# Side-chain swaps in a minibinder against a Hyphomicrobiales protein tyrosine phosphatase

The binder covered a surface of this Hyphomicrobiales protein tyrosine phosphatase formed by a largely nonpolar N-terminal helix and neighbouring stretches of aromatic, polar and charged residues.

Target sequence: MAFLPATLMTGIHFSRIILTDNFHEVVPGQLYRSAQPSGADLSDYKSRYGIRTVVNLRGEGRSAWYREEAETTAREGLVLINFRMSAYRALTLEESRALVAILRDAPKPILIHCKSGADRTGLASVIYESQIAGKDEKTAERQLSIAFGHFAVPFLSSAYAMDESWKDFEATLDGLDQQPKT

Starting binder, 63 residues with two helices: QNLKLSPKEAMMIIMMLSFMMYMLQKLYEEVKKEGGPGSEEILKMIKRMYEELRFLKIYYDDD

Modelled complex:
Amino acid sequence: MAFLPATLMTGIHFSRIILTDNFHEVVPGQLYRSAQPSGADLSDYKSRYGIRTVVNLRGEGRSAWYREEAETTAREGLVLINFRMSAYRALTLEESRALVAILRDAPKPILIHCKSGADRTGLASVIYESQIAGKDEKTAERQLSIAFGHFAVPFLSSAYAMDESWKDFEATLDGLDQQPKT
Amino acid sequence: QNLKLSPKEAMMIIMMLSFMMYMLQKLYEEVKKEGGPGSEEILKMIKRMYEELRFLKIYYDDD
Repeated sequence: MAFLPATLMTGIHFSRIILTDNFHEVVPGQLYRSAQPSGADLSDYKSRYGIRTVVNLRGEGRSAWYREEAETTAREGLVLINFRMSAYRALTLEESRALVAILRDAPKPILIHCKSGADRTGLASVIYESQIAGKDEKTAERQLSIAFGHFAVPFLSSAYAMDESWKDFEATLDGLDQQPKT
Repeated sequence: QNLKLSPKEAMMIIMMLSFMMYMLQKLYEEVKKEGGPGSEEILKMIKRMYEELRFLKIYYDDD
């Protein structure tokens, strides 16, 4: 009955995501997220938001986008941290803890990105909000949602790799939270 | 026609298809909850669409 207005609003939302390179403030002054930035985008984000660190979830490589990012971050004096993730493989708990350490220790503000800014960046943003910014897990989980272009199909486990990564990590946190020390 | 999509055009198509698949998943859950025999056909369509979407996402999103 209301499919046409909902489809139009969704198309407008996706257009906004694409035109803005999926850029969002996750925690103002601490963490910003995006799709793959250009060199010009990195300079702009440094100027407008004071970005000091770029966390590249696509990992290093020989592609033109990586060379541009590496050259730009070096020229702009930004810290570049490469942490390769696949959108289709769950992080191990060791990898998740390594990501927490990177996000905790990196000079802030951080720009974190992957290709689309939806899946891997979404997971990393959930981890940041939960583990570093002290937000409750339900609030943090919104960072891995359709609001940022993340789509998961629950009955296809490989489609859930980022959601599975968060569930696995979250389970270790619940164990810690369930036994407060007095 | 040898039409090649720009990265942004491909991402829009992937996002629109992903949203359609998400809505089909919601429909499947409602039909399954009501015990309708049509839920198996919806599930087959979702699985087929997922394989095509995953292929497009790997090809164009390459992460």

All structures and binding effects were computed, and none was measured. Each variant was made from, and compared with, the best design so far, termed the incumbent.

## 1. M15F/D63R

The starting binder had no reliable placement on the target, so neither its Met15 (first helix) nor its Asp63 (tail) had assignable partners. The takeaway for M15F/D63R was that predicted binding held steady. The variant could not be placed either, and the starting design was kept.

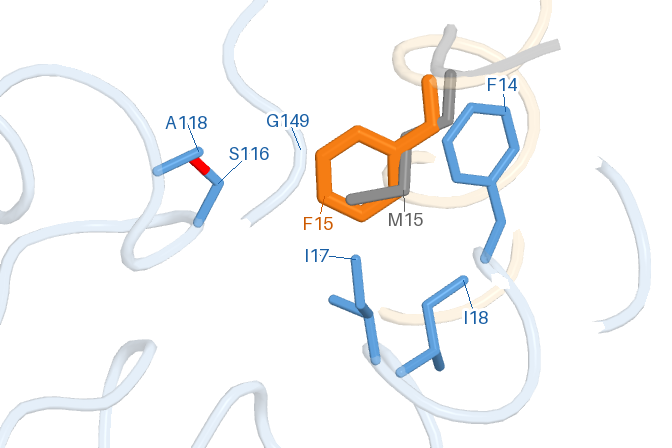
M15F beside target Phe14, Ile17, Ile18 and Ser116, with the old side chain gray, the new one orange and target residues blue. Only one of the repeated predictions is pictured each time, with dashes for its possible hydrogen bonds; the text counts only contacts that most of the models share.

## 2. M12N/D61Y

Binder Met12 (first helix) and Asp61 (second helix) likewise lacked defined partners. The M12N/D61Y variant was predicted to bind worse. Its position remained uncertain, so contacts could not explain the decline.

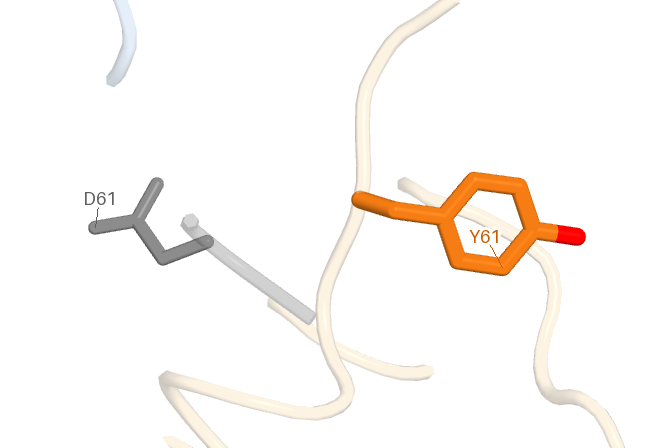
D61Y, with the old binder overlaid on the new pose and no target residue near enough to draw.

## 3. M15Y/R54D

These swaps replaced binder Met15 and Arg54, one on each helix and neither with known contacts. Together they helped predicted binding greatly, and the variant became the incumbent.

In the now well-defined complex, binder Tyr15 lay against target Phe14, Ile17, Ile18 and Ser116 and hydrogen-bonded to the Ser116 backbone. Binder Asp54 met target Ser157 and Ser158, hydrogen-bonding to the latter's side chain and backbone. Tyrosine plausibly suited a nonpolar patch with a polar edge, and aspartate a loop offering hydrogen-bond donors, but neither swap was tested alone.

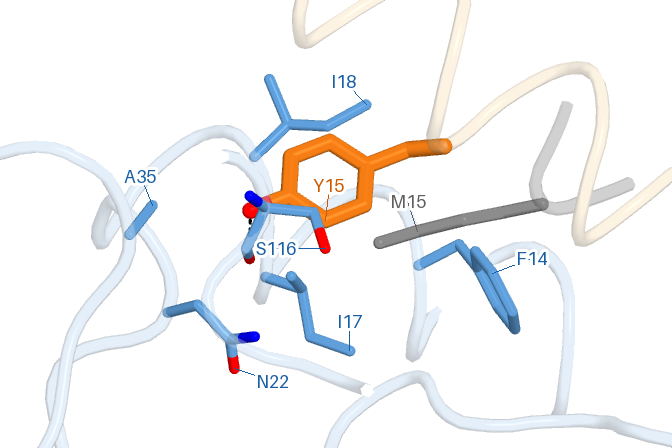
M15Y among target Phe14, Ile17, Ile18, Asn22 and Ser116.

## 4. D54K/D62E

Binder Asp54 hydrogen-bonded to target Ser158, while Asp62 in the tail only grazed target Lys115. With D54K/D62E, the modelled grip was far weaker. Lys54 found no stable partner, Glu62 remained marginal, and the binder shifted, losing the bond from its Tyr15 to target Ser116. Position 54 was the likelier cause, since a lysine side chain cannot replace aspartate as a hydrogen-bond acceptor.

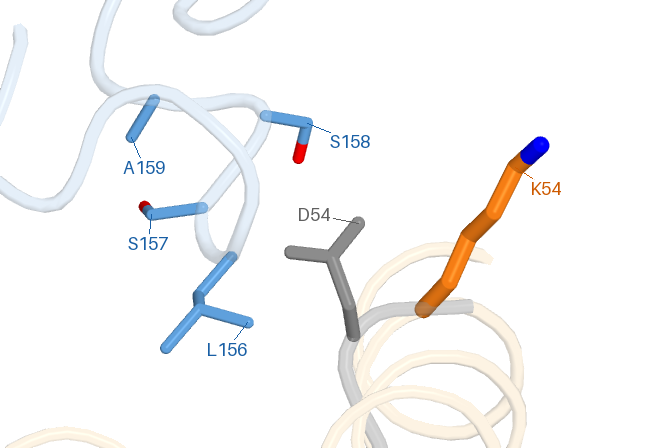
D54K beside target Leu156, Ser157, Ser158 and Ala159.

## 5. Y50L/D63Y

Tyr50, on the binder's second helix, touched target Phe151, Val153 and Leu156 and hydrogen-bonded to Ser157. Binder Asp63 formed salt bridges with target Arg58 and Arg120. The upshot of Y50L/D63Y was that predicted binding deteriorated sharply. No dependable complex emerged. Losing the ring and its hydroxyl, the tail's charge, or both could have been responsible.

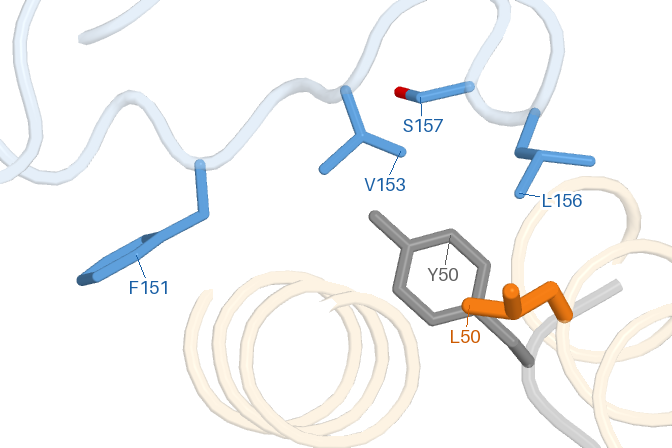
Y50L beside target Phe151, Val153, Leu156 and Ser157.

## 6. F19Y/Y22V/D54H

On the binder's first helix, Phe19 covered target Thr7, Thr10, Gly11 and Phe14, while Tyr22 touched target Ile146 and Phe151 and hydrogen-bonded to Thr10. Binder Asp54 held target Ser158. The F19Y/Y22V/D54H variant was predicted to bind far worse and could not be placed reliably. An added hydroxyl, a lost ring and a lost carboxylate were all possible causes.

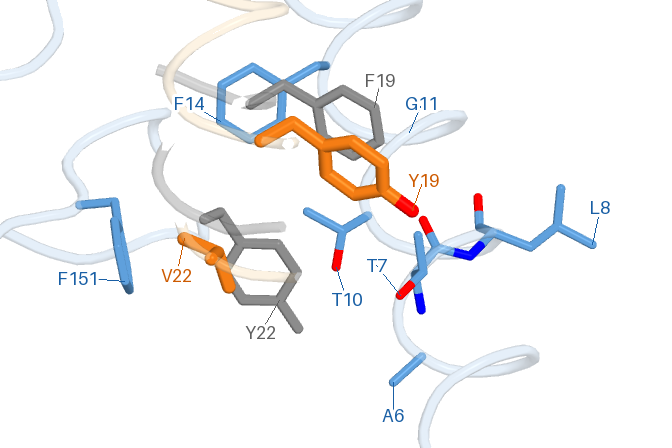
F19Y/Y22V overlaid on the earlier design's pose, near target Thr7, Thr10, Gly11, Phe14 and Phe151.

## 7. Y15G/Y22I

This pair replaced binder Tyr15, which bridged the target's N-terminal helix and Ser116, and binder Tyr22, which met target Thr10, Ile146 and Phe151. It hurt predicted binding severely and left the binder's position unresolved. Glycine offers no side chain and tends to destabilize helices, and isoleucine probably lacked the ring's reach.

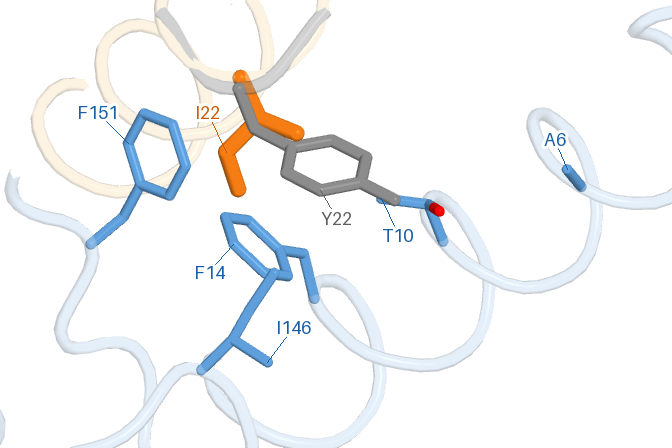
Y22I near target Thr10, Phe14, Ile146 and Phe151.

## 8. I14V/E51S

Binder Ile14 (first helix) rested against target Lys115, and binder Glu51 (second helix) brushed target Leu156. With I14V/E51S, the binder was predicted to grip less well. Val14 only skimmed target Ser116, Ser51 made no lasting contact, and binder Tyr50 lost target Val153. The shorter side chains apparently loosened the packing.

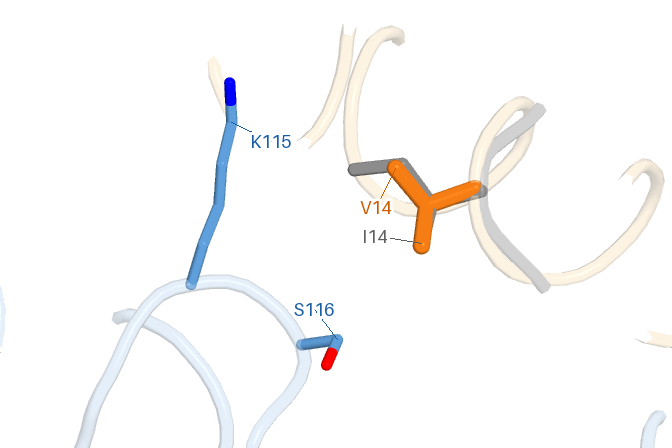
I14V beside target Lys115 and Ser116.

## 9. Y15L/K26L/I58E

Binder Tyr15 occupied the patch around target Phe14 and Ser116, binder Lys26 touched target Phe3, and binder Ile58 lay against target Tyr88 and Ser158. The result for Y15L/K26L/I58E was a steep fall in predicted binding, with no trustworthy bound arrangement. Leucine could not reproduce Tyr15's hydrogen bond, and glutamate may have fitted poorly against the target's tyrosine ring, although the effects were not separated.

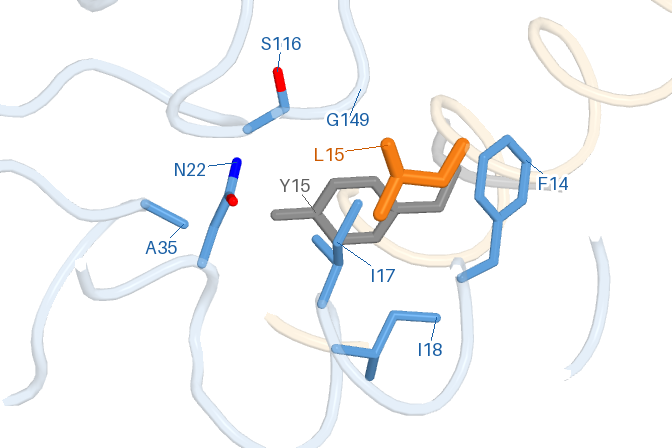
Y15L among target Phe14, Ile17, Ile18, Asn22 and Ser116.

## 10. Q25L/K26Y

On the binder's first helix, Gln25 contacted target Phe151 and Val153, and Lys26 met target Phe3. The Q25L/K26Y variant bound far worse in the prediction. Leu25 kept only Val153, and Tyr26 had no consistent partner. The binder moved, gaining contacts with target Ile18 and Gly149 but losing packing against target Lys115 and the salt bridge from its Lys8 to target Asp21. The greasier pair may have favored a poorer placement.

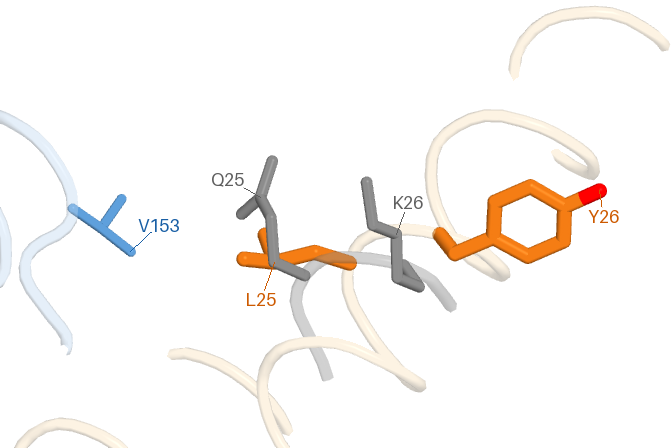
Q25L/K26Y near target Val153, with the old binder overlaid on the new pose.

## 11. F19M/D63Q

Binder Phe19 lay over the target helix around Gly11, and binder Asp63 paired with target Arg58 and Arg120. Swapping both hurt predicted binding badly, and no clear binding mode remained. Flexible methionine may have covered the helix less well than a flat ring, and neutral glutamine could not form salt bridges.

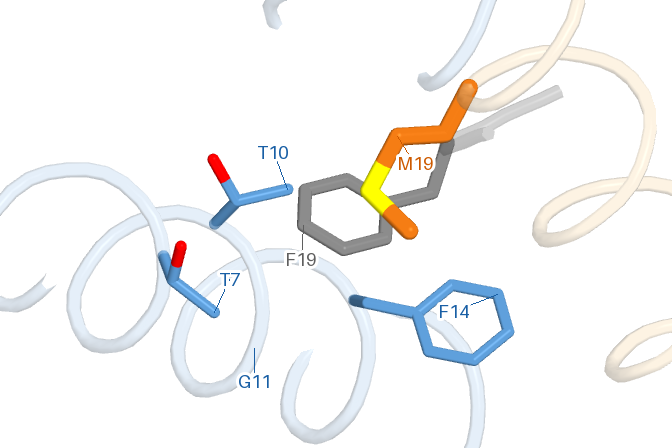
F19M beside target Thr7, Thr10, Gly11 and Phe14.

## 12. P7E/Y22F

Pro7, early in the binder's first helix, had no stable partner, whereas binder Tyr22 hydrogen-bonded to target Thr10 and touched Ile146 and Phe151. With P7E/Y22F, the predicted grip improved, and this variant became the incumbent.

Glu7 formed a salt bridge with target Arg58 and leaned against Trp65. Phe22 kept the tyrosine's packing partners without its hydrogen bond. The new charge pair was a plausible source of the gain, though it was not isolated.

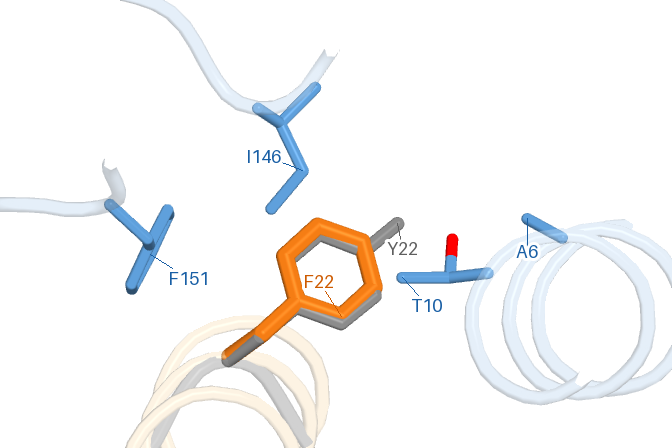
Y22F beside target Ala6, Thr10, Ile146 and Phe151.

## 13. A10E/M11I/M23Q

Along the incumbent's first helix, Ala10 grazed target Lys115, Met11 touched target Ala35, and Met23 touched target Thr7. The takeaway for A10E/M11I/M23Q was that predicted binding improved, and all three swaps were carried forward.

Glu10 formed a salt bridge with target Lys115, and Ile11 settled against the same lysine. Gln23 added a hydrogen bond to target Thr7, which binder Phe19 no longer touched. The set probably matched the lysine's charge and aliphatic stem, and the threonine's hydroxyl, more closely.

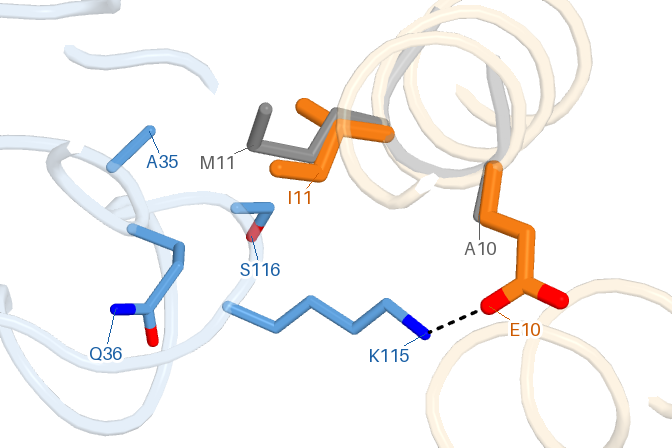
A10E/M11I near target Ala35, Gln36, Lys115 and Ser116.

## 14. F22R/D54Y

Binder Phe22 sat among target Thr10, Ile146 and Phe151, and binder Asp54 hydrogen-bonded to target Ser158. The F22R/D54Y variant was predicted to bind worse. Arg22 retained only Thr10, while Tyr54 met target Tyr160 instead of the serines. Despite some new packing elsewhere, binder Tyr50 and Lys57 lost their hydrogen bonds to target Ser157 and Tyr88, respectively. Both a charge at a largely nonpolar site and the missing carboxylate could have contributed.

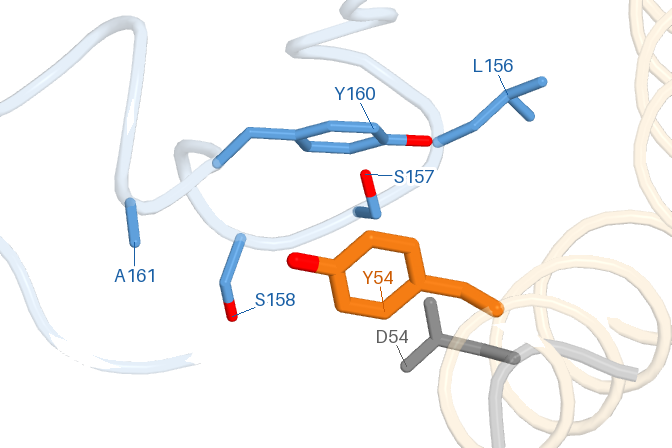
D54Y near target Leu156, Ser157, Ser158 and Tyr160.

## 15. F19I/L27V/D54L

Binder Phe19 covered target Thr10, Gly11 and Phe14, binder Leu27 had no regular partner, and binder Asp54 engaged target Ser157 and Ser158. The three swaps hurt predicted binding greatly. Ile19 contacted target Phe14 and Phe151, Val27 stayed unengaged, and Leu54 only brushed target Tyr88 and Ala159. Binder Phe22 also lost target Thr10 and Ile146. Poorer helix coverage and the lost Ser158 bonds probably outweighed new contacts elsewhere.

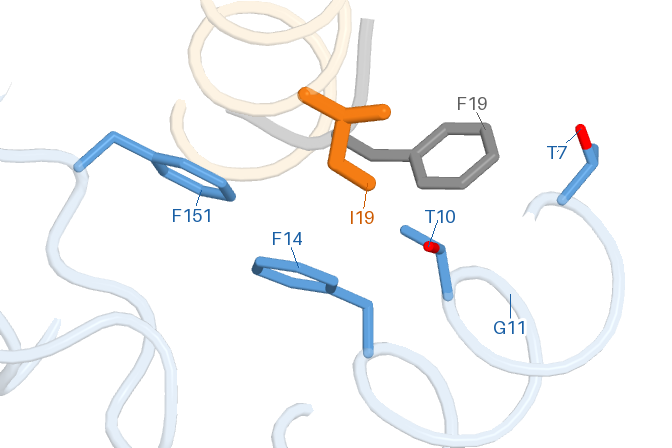
F19I near target Thr10, Gly11, Phe14 and Phe151.

## 16. F22Y/K26L

Binder Phe22 touched target Thr10, Ile146 and Phe151, while Lys26 had no persistent contact in this incumbent. With F22Y/K26L, the modelled grip was about the same, and the incumbent was kept. Tyr22 retained the same packing partners, and Leu26 just reached target Phe3. Either ring therefore seemed acceptable at position 22, which pointed to Glu7 as the source of the gain in variant 12.

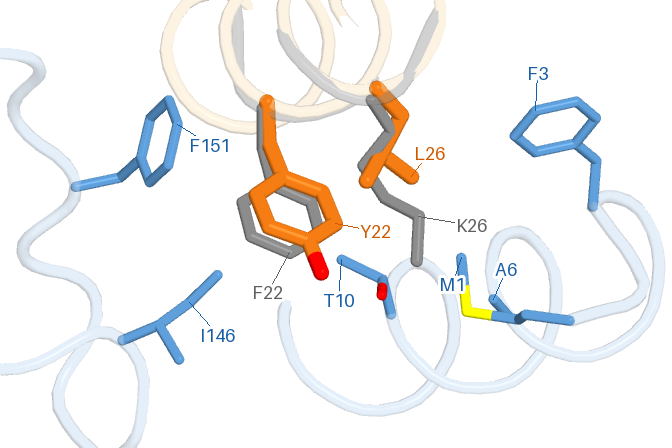
F22Y/K26L near target Phe3, Thr10, Ile146 and Phe151.

## The best design and the target's preferences

Variant 13 was the best overall, carrying P7E/A10E/M11I/M15Y/Y22F/M23Q/R54D. It was predicted to bind far better than the start, through a confidently modelled interface.

Final sequence: QNLKLSEKEEIMIIYMLSFMMFQLQKLYEEVKKEGGPGSEEILKMIKRMYEELDFLKIYYDDD

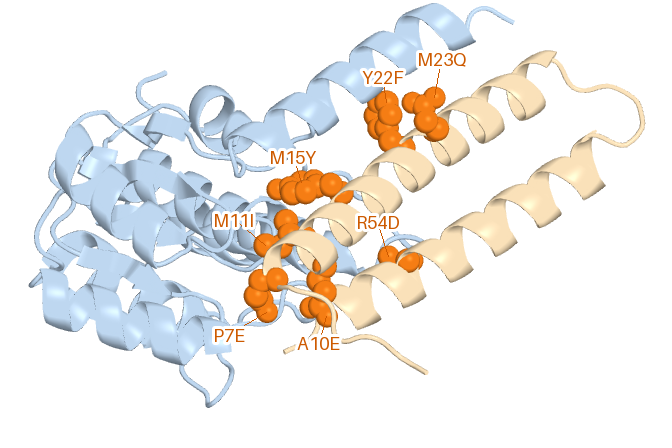
The whole final complex, with the target pale blue, the binder pale orange and side chains that differ from the start as orange spheres.

On the binder's first helix, the predictions favored an aromatic stripe: tyrosine at 15 to cover target Phe14, Ile17 and Ile18 while bonding to Ser116, phenylalanine at 19 over target Gly11, and either ring at 22 against target Ile146 and Phe151. Around it, they favored glutamates at 7 and 10 facing target Arg58 and Lys115, isoleucines at 11 and 14 against that lysine, and glutamines at 23 and 25.

On the second helix and tail, they favored tyrosine at 50 against target Phe151, Val153 and Leu156, and aspartate at 54 for hydrogen bonds to target Ser158. The best design also kept isoleucine at 58 against target Tyr88 and aspartate at 63 beside target Arg58 and Arg120.

Because swaps always came in groups, these assignments remained inferences. The predictions argued most consistently against removing the interface rings or replacing binder Asp54 with a basic, aromatic or aliphatic residue. Variants that neutralized binder Asp63, or made positions 25 and 26 more hydrophobic together, were also disfavored.